The target is an anti-sigma B factor antagonist from Catenuloplanes.

Target sequence: MPTTRILTRDGPACLEAVGEFDRDNHHEIAAAVRHAISRGHPHITLDLRGVTYLDASAVRTLMACRYLALAHGGGLRVLHANGVVAFVLDATGAGAALSWNG

Starting minibinder: SEEEERERKRRILKKFLKGLDEEVEELEEAKENGEEFSEETRFFIRELARHLDLGAENLKKYGADFEDLREVAMDLKERLERLLQ

A model of the two together, with the target as the first chain:
């Protein structure tokens, strides 16, 4: 099985990310978000409970996804960030912008 | 231990800020070479600077052990703001 994945849960715009996300694979988050928006679901929830690491490129991608969803009349909420991921989101200021609910 | 957790947080934040520094250097080089930033890029620069400012403020609650990293974040924010001038 791949060490990273994006799953749809409880609806077409309720996404769960699992694993580590960095320069090599953050595009998977963007692809899932674009797909939900293209199907008319710009109100996106992204659950990070299974995410163990985010680097700068992955956080930047999350921000880009939020602005894309906003441009389509929706938004992006990030849920259940924990451990070092929650720390990074707080310490970089990205958490407030992502409507983070820890 | 508490010290091990602090060192892990420092290591991860250092790596994060190093990645941002590389991205800011690329933007600085592009501007020095006369490239014009798109409106999308300019918006992203403004938002990134705002987030770094907020993050630097948030770092104060983690104490003196993170003051050096807070200064790095403030430097990156100021550099991004200069790109918009």
């Amino acid at each position: 099985m791949p060490t990273t994945r994006i799953l749809t849960r409880d609806g077409p715009a309720c996404l769960e990310a699992v694993g580590e996300f960095d320069r090599d694979n953050h595009h998977e988050i963007a692809a899932a978000v674009r797909h939900a928006i293209s199907r008319g679901h710009p109100h996106i929830t992204l659950d990070l409970r299974g995410v163990t690491y985010l680097d700068a490129s992955a956080v930047r991608t999350l921000m880009a996804c939020r602005y894309l969803a906003l441009a389509h009349g929706g938004g992006l909420r990030v849920l259940h960030a924990n451990g070092v991921v929650a720390f990074v989101l707080d310490a970089t200021g990205a958490g407030a912008a992502l409507s983070w609910n820890g | 231990s508490e010290e091990e957790e602090r060192e892990r947080k420092r290591r991860i934040l250092k790596k994060f800020l190093k990645g941002l520094d590389e991205e800011v250097e690329e933007l600085e080089e592009a501007k020095e070479n006369g490239e014009e930033f798109s409106e999308e890029t300019r918006f992203f620069i403004r938002e990134l600077a705002r987030h770094l400012d907020l993050g630097a403020e948030n770092l104060k609650k983690y104490g003196a052990d993170f003051e050096d990293l807070r200064e790095v974040a403030m430097d990156l924010k100021e550099r991004l703001e200069r790109l918009l001038q």

Nothing here has been tested at the bench: all structures and changes in binding are computed predictions.

## Design 1

Problem: The binder's Phe43 and Phe44 rest against target Tyr67, with Phe44 also reaching Ala64. Binder Arg50 and Ala56 only graze the target. What do Phe43Leu, Phe44Gln, Arg50Leu and Ala56Phe do together?

Solution: Predicted binding is weaker, so the starting design remains the template, the best so far. Leu43 still meets target Tyr67, but Gln44 keeps only Ala64, and the other new residues find no lasting partner. Removing aromatic cover from Tyr67 is one plausible cost.

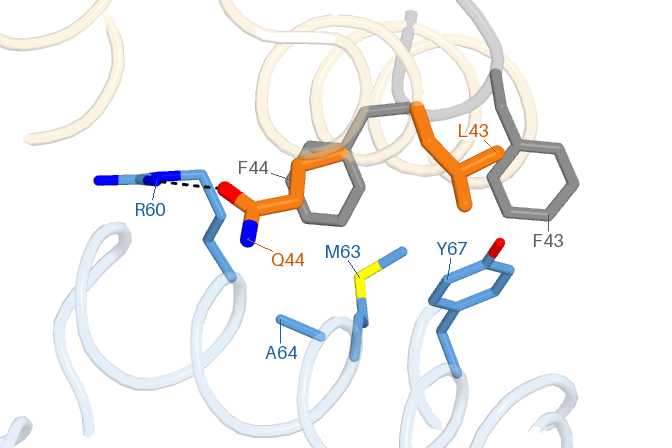
Phe44Gln and Phe43Leu near target Arg60, Met63, Ala64 and Tyr67, with old side chains gray, new ones orange and target residues blue. Only one of the repeated predictions is pictured each time, with dashes for its possible hydrogen bonds; a bond that most other predictions lack is treated as absent in the text.

## Design 2

Problem: Binder Phe16 nestles among target Asp55, Ala56, Val59, Val88 and Thr92, while Glu22 has no stable contact. How do Phe16Leu and Glu22Lys fare?

Solution: Predicted binding is essentially unchanged, and the template stays. Leu16 retains only target Ala56, and Lys22 stays unengaged. The contacts do not explain why losing so much packing costs so little.

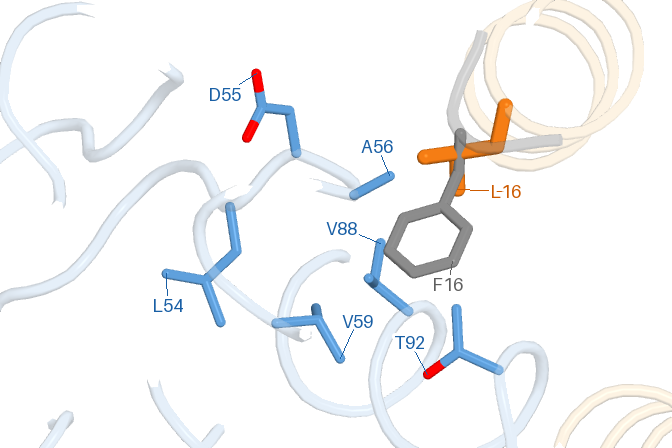
Phe16Leu beside target Asp55, Ala56, Val59, Val88 and Thr92.

## Design 3

Problem: Binder Leu20 touches target Ala56, Glu47 hydrogen-bonds to Tyr67, Leu54 lies against Gly93, and Gly55 skims the target from Asp90 to Gly93. What follows from Leu20Met, Glu47Val, Leu54Tyr and Gly55Asp?

Solution: Predicted binding is much weaker, and the binder cannot be placed reliably. Aspartate at 55 may crowd the target backbone and repel its Asp90, though any of these mutations could contribute.

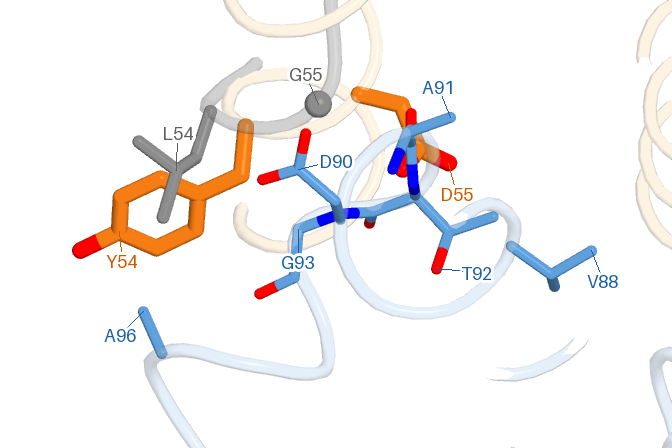
Gly55Asp and Leu54Tyr laid onto the template's pose, near target Asp90, Ala91, Thr92 and Gly93.

## Design 4

Problem: Binder Lys9 leans on target Phe87, and Leu52 brushes Thr92. What happens with Lys9Thr and Leu52Thr?

Solution: The pair weakens predicted binding. Both threonines keep those contacts. Binder Glu40 and Glu47 gain target Tyr67 and Arg66 respectively, but Arg8 leaves Val84 and Leu13 leaves Phe87. Threonine branches close to the backbone and suits helices poorly, which may unsettle the packing.

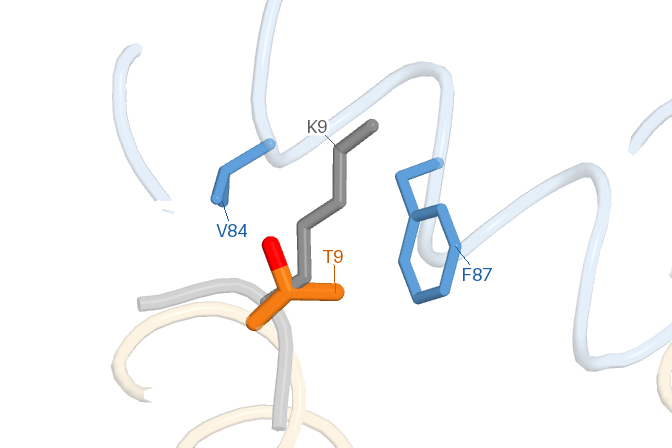
Lys9Thr beside target Val84 and Phe87.

## Design 5

Problem: Binder Lys9 and Phe43 contact target Phe87 and Tyr67 respectively, while Gly55 and Ala56 sit near target Ala91. What is the effect of Lys9Glu, Phe43Ile, Gly55Leu and Ala56Ser?

Solution: The model predicts far weaker binding and finds no dependable arrangement. As in design 3, a side chain replaces Gly55, hinting at a shortage of room, although the other mutations cloud that reading.

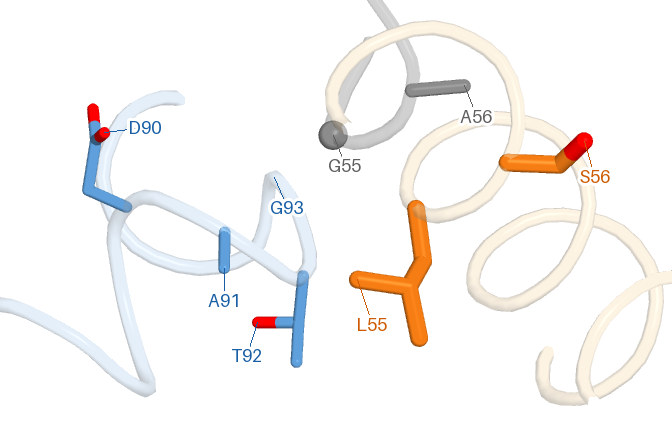
Gly55Leu and Ala56Ser near target Asp90, Ala91, Thr92 and Gly93.

## Design 6

Problem: Binder Lys9 lies on target Phe87, and Glu39, at the start of the second helix, has no regular partner. What do Lys9Asn and Glu39Pro bring?

Solution: Predicted binding is stronger, and this design becomes the template. Asn9 keeps target Phe87, Pro39 adds no contact, and binder Arg8 loses Val84, so contacts offer no explanation. Proline often suits a helix's first turn and might help here.

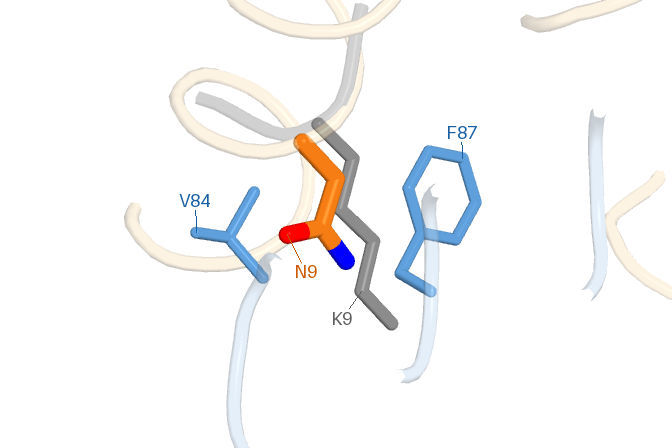
Lys9Asn beside target Val84 and Phe87.

## Design 7

Problem: In the new template, binder Phe44 touches target Tyr67, while Ala73 in the third helix is unengaged. How do Phe44Tyr and Ala73Gln change things?

Solution: Much stronger predicted binding carries both mutations into the template. Tyr44 settles against target Arg60 and Met63, and Gln73 hydrogen-bonds to the backbone of Ala91. Binder Glu40 replaces Glu47 on target Tyr67, and Arg8 regains Val84. Tyrosine's ring and polar tip probably suit this partly greasy, partly charged surface, while glutamine reaches where alanine cannot. Their separate shares are unknown.

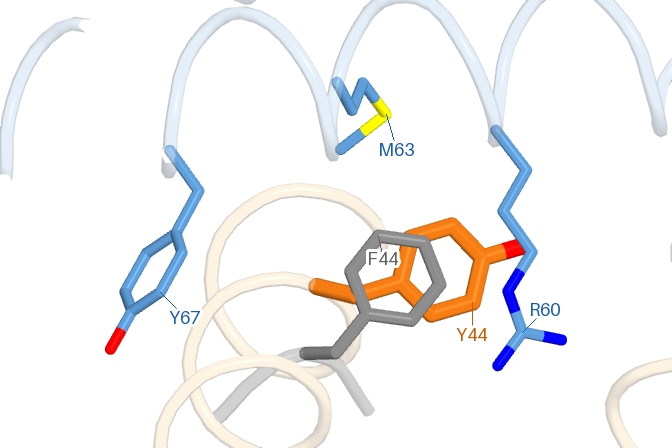
Phe44Tyr among target Arg60, Met63 and Tyr67.

## Design 8

Problem: Binder Glu23 forms a salt bridge with target Arg60, Leu48 grazes Met63, His51 covers Gly93, Ala94 and Ala97, and Asn58 hydrogen-bonds to Asp90's side chain and backbone. What comes of Glu23Trp, Leu48Ala, His51Thr and Asn58His?

Solution: Predicted binding holds level, and the template is kept. Trp23 lies against target Arg60, Ala48 makes no contact, Thr51 gives up Ala97, and His58 keeps only the backbone hydrogen bond. Binder Tyr44 shifts to target Ala64. New packing may offset the lost polar interactions.

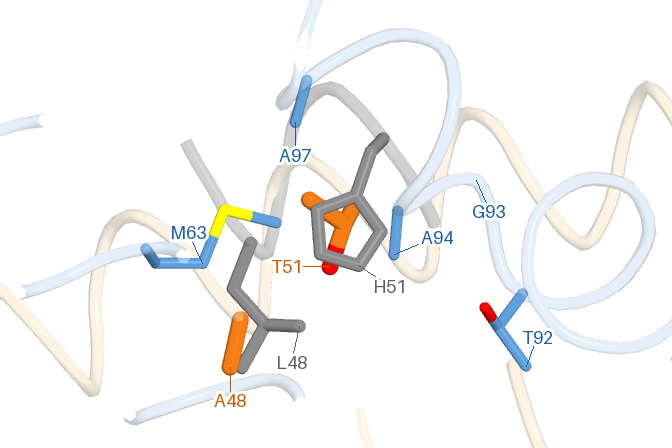
His51Thr and Leu48Ala near target Met63, Gly93, Ala94 and Ala97.

## Design 9

Problem: Binder Glu40 touches target Tyr67 and Leu52 brushes Thr92, while Glu47 and Lys61 form salt bridges with Arg66 and Asp90 respectively. What do Glu40Asp, Glu47Asp, Leu52Ile and Lys61Asn do?

Solution: Binding is predicted to be far weaker. Both salt bridges vanish, Asp40 misses target Tyr67, and Ile52 still just brushes Thr92. Aspartate preserves glutamate's charge but is shorter, so lost reach is a likely cause.

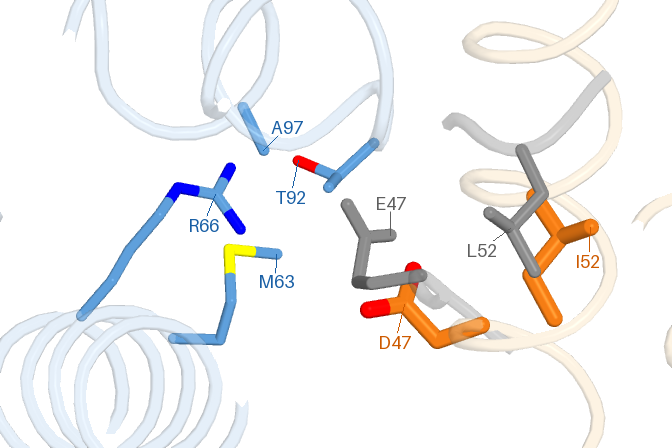
Glu47Asp and Leu52Ile near target Met63, Arg66 and Thr92.

## Design 10

Problem: Binder Lys61 pairs with target Asp90, and Tyr62 hydrogen-bonds to it while resting on Phe87. What happens with Lys61Ile and Tyr62Met?

Solution: There is no appreciable change in predicted binding, and the template stands. Both links to target Asp90 disappear, but Met62 keeps Phe87, and binder Glu23 and Leu52 gain packing on Ser57 and Thr92. These polar links seem dispensable, suggesting that Lys61Asn is not the main trouble in design 9.

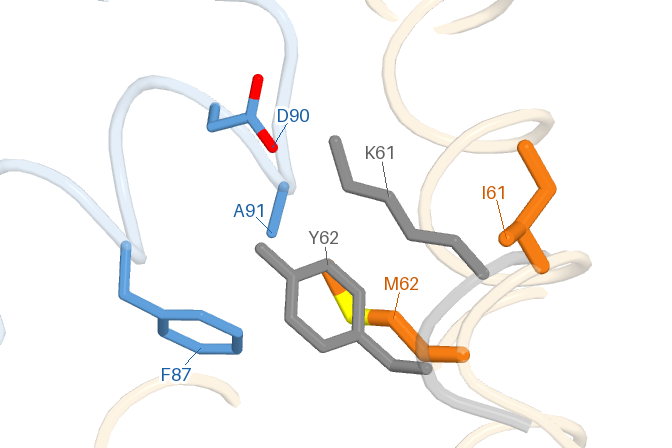
Tyr62Met and Lys61Ile near target Phe87, Asp90 and Ala91.

## Design 11

Problem: Binder Tyr44 sits against target Arg60 and Met63, and Gln73 bonds to Ala91's backbone. How do Tyr44Glu and Gln73Thr perform?

Solution: Predicted binding becomes much weaker. Neither new residue holds on to the target. Glutamate forms no salt bridge with target Arg60 and lacks a ring to cover Met63, while threonine is probably too short to reach Ala91. This complements design 7, again without separating the positions.

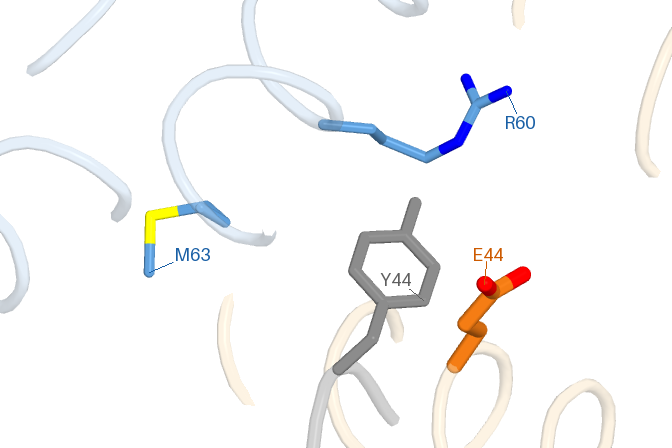
Tyr44Glu beside target Arg60 and Met63.

## Design 12

Problem: Binder Tyr44 contacts target Arg60 and Met63, and Gly55 lies close to the stretch from Asp90 to Gly93. What results from Tyr44Gln with Gly55Ile?

Solution: The result is far weaker predicted binding, with the binder displaced. Gln44 loses its partners, Ile55 only grazes target Ala91, and binder Leu13 and Glu40 leave Ala91 and Tyr67. New contacts, including a salt bridge from binder Glu26 to target Arg23, do not compensate. Isoleucine may wedge the surfaces apart, compounding the loss of the ring.

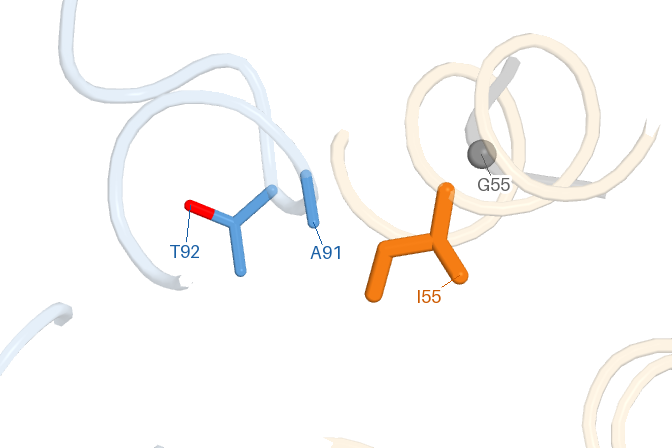
Gly55Ile near target Ala91 and Thr92, with the old binder laid onto the new pose.

## Design 13

Problem: Binder Glu40 rests on target Tyr67, and His51 on Gly93, Ala94 and Ala97. What do Glu40Met and His51Tyr change?

Solution: Predicted binding stays about the same, leaving the template in place. Met40 keeps target Tyr67, and Tyr51 extends the histidine's footprint to Met63 and Thr92. The site apparently accepts a larger ring without rewarding it.

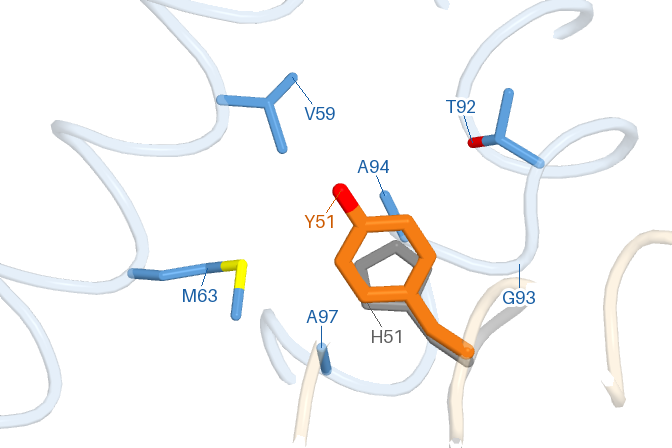
His51Tyr among target Met63, Thr92, Gly93, Ala94 and Ala97.

## Design 14

Problem: Binder Glu40 and Phe43 both lean on target Tyr67. What is the outcome of Glu40Met with Phe43Ile?

Solution: This pairing makes predicted binding much weaker. Both positions lose target Tyr67, and binder Tyr44 slips off Met63. Because design 13 tolerates Met40, suspicion falls on Ile43, whose short, branched shape probably cannot replace a flat ring against tyrosine.

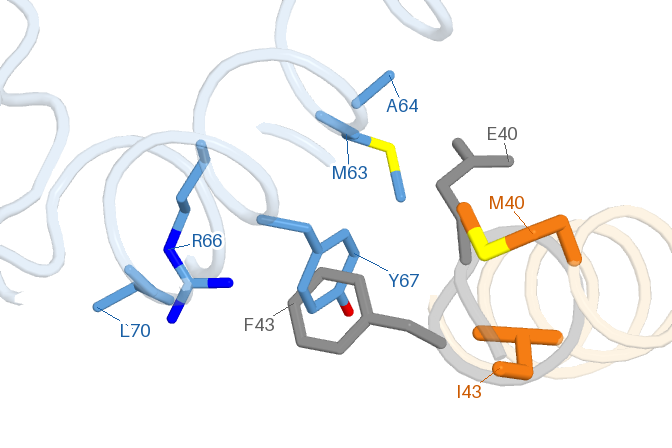
Phe43Ile and Glu40Met near target Met63, Tyr67 and Leu70.

## Design 15

Problem: Binder Leu13 touches target Phe87 and Ala91, Glu40 meets Tyr67, Gly55 skims Asp90 through Gly93, and Leu59 contacts Ala91. How do Leu13Ile, Glu40Leu, Gly55Met and Leu59Trp fare?

Solution: Predicted binding is far weaker than the template's. Ile13 keeps its partners, Leu40 adds target Ala64, and Met55 presses on Ala91 and Thr92. Trp59 loses contact, however, and binder Asn58 loses its hydrogen bond to target Asp90's side chain. Added bulk at 55 and 59 may prevent a close approach.

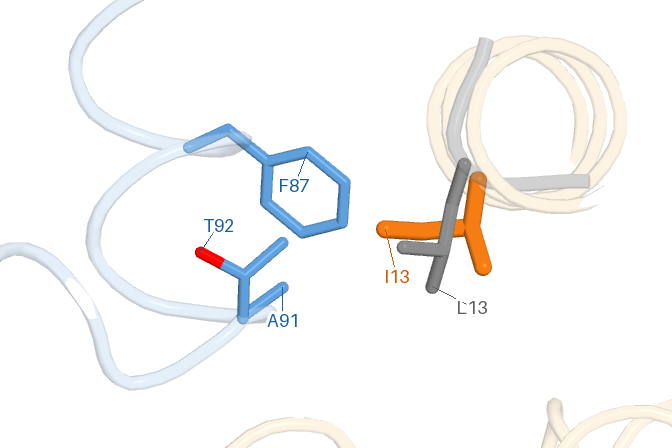
Leu13Ile beside target Phe87, Ala91 and Thr92.

## Design 16

Problem: Binder Arg10 has no lasting contact, Glu23 pairs with target Arg60, His51 covers Gly93, Ala94 and Ala97, and Leu54 touches Gly93. What do Arg10Tyr, Glu23Met, His51Ala and Leu54Val produce?

Solution: Predicted binding is stronger, giving a new template. Met23 lies along target Ala56 and Arg60, Ala51 and Val54 contact only Gly93, and Tyr10 stays unengaged. Methionine's nonpolar packing may help, as may a snugger fit of small side chains over Gly93, but no mutation can be singled out.

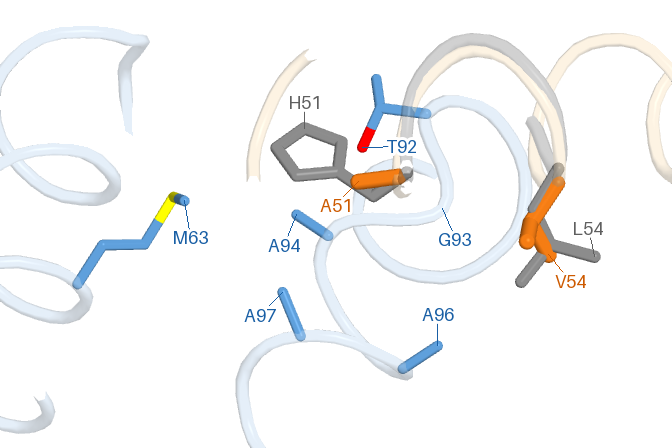
His51Ala and Leu54Val near target Gly93, Ala94 and Ala97.

## Design 17

Problem: Binder Ile12 sits on target Val84, and Pro39 grazes Tyr67. What happens with Ile12His and Pro39Leu?

Solution: Predicted binding hardly moves, so the template is retained. His12 adds target Tyr53 and Val88, and Leu39 still only grazes Tyr67. A wider footprint again brings no net gain, and proline at 39 appears not to be essential.

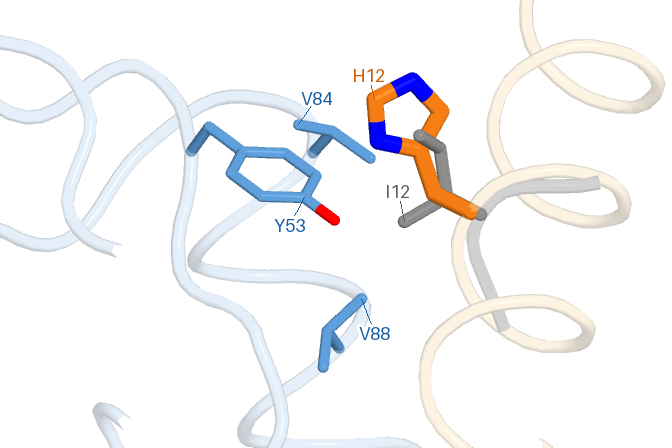
Ile12His among target Tyr53, Val84 and Val88.

## What the predictions favor

Design 16 is the best overall, with much stronger predicted binding than the start and a confidently modelled interface. It carries Lys9Asn, Arg10Tyr, Glu23Met, Glu39Pro, Phe44Tyr, His51Ala, Leu54Val and Ala73Gln.

Final sequence: SEEEERERNYRILKKFLKGLDEMVEELEEAKENGEEFSPETRFYIRELARALDVGAENLKKYGADFEDLREVQMDLKERLERLLQ

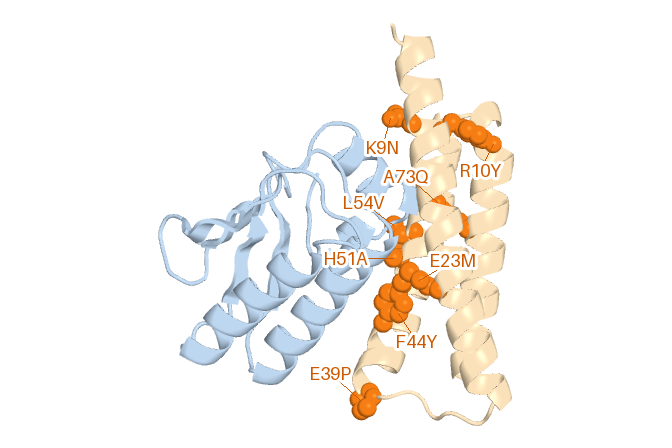
The final complex, with the target pale blue, the binder pale orange and side chains that differ from the start as orange spheres.

Along the target helix bearing Arg60, Met63 and Tyr67, the predictions favor aromatic rings at binder positions 43 and 44, supported by long side chains at 23, 40 and 47, with Glu47 reaching target Arg66.

Around target Phe87 and Ala91, the favored binder supplies hydrophobic packing from Leu13, Leu59, Tyr62 and Phe66, with Phe16 nearby on Val88 and Thr92, although leucine is tolerated at 16. Binder Asn58 and Gln73 hydrogen-bond to the target backbone. Over target Gly93, small side chains at binder positions 51 and 54 suffice, and position 55 is best left as glycine.

The predictions argue against adding a side chain at binder position 55, removing the rings at 43 or 44, and shortening the glutamates at 40 and 47. Each warning rests on combined mutations, so it is an inference rather than an isolated effect.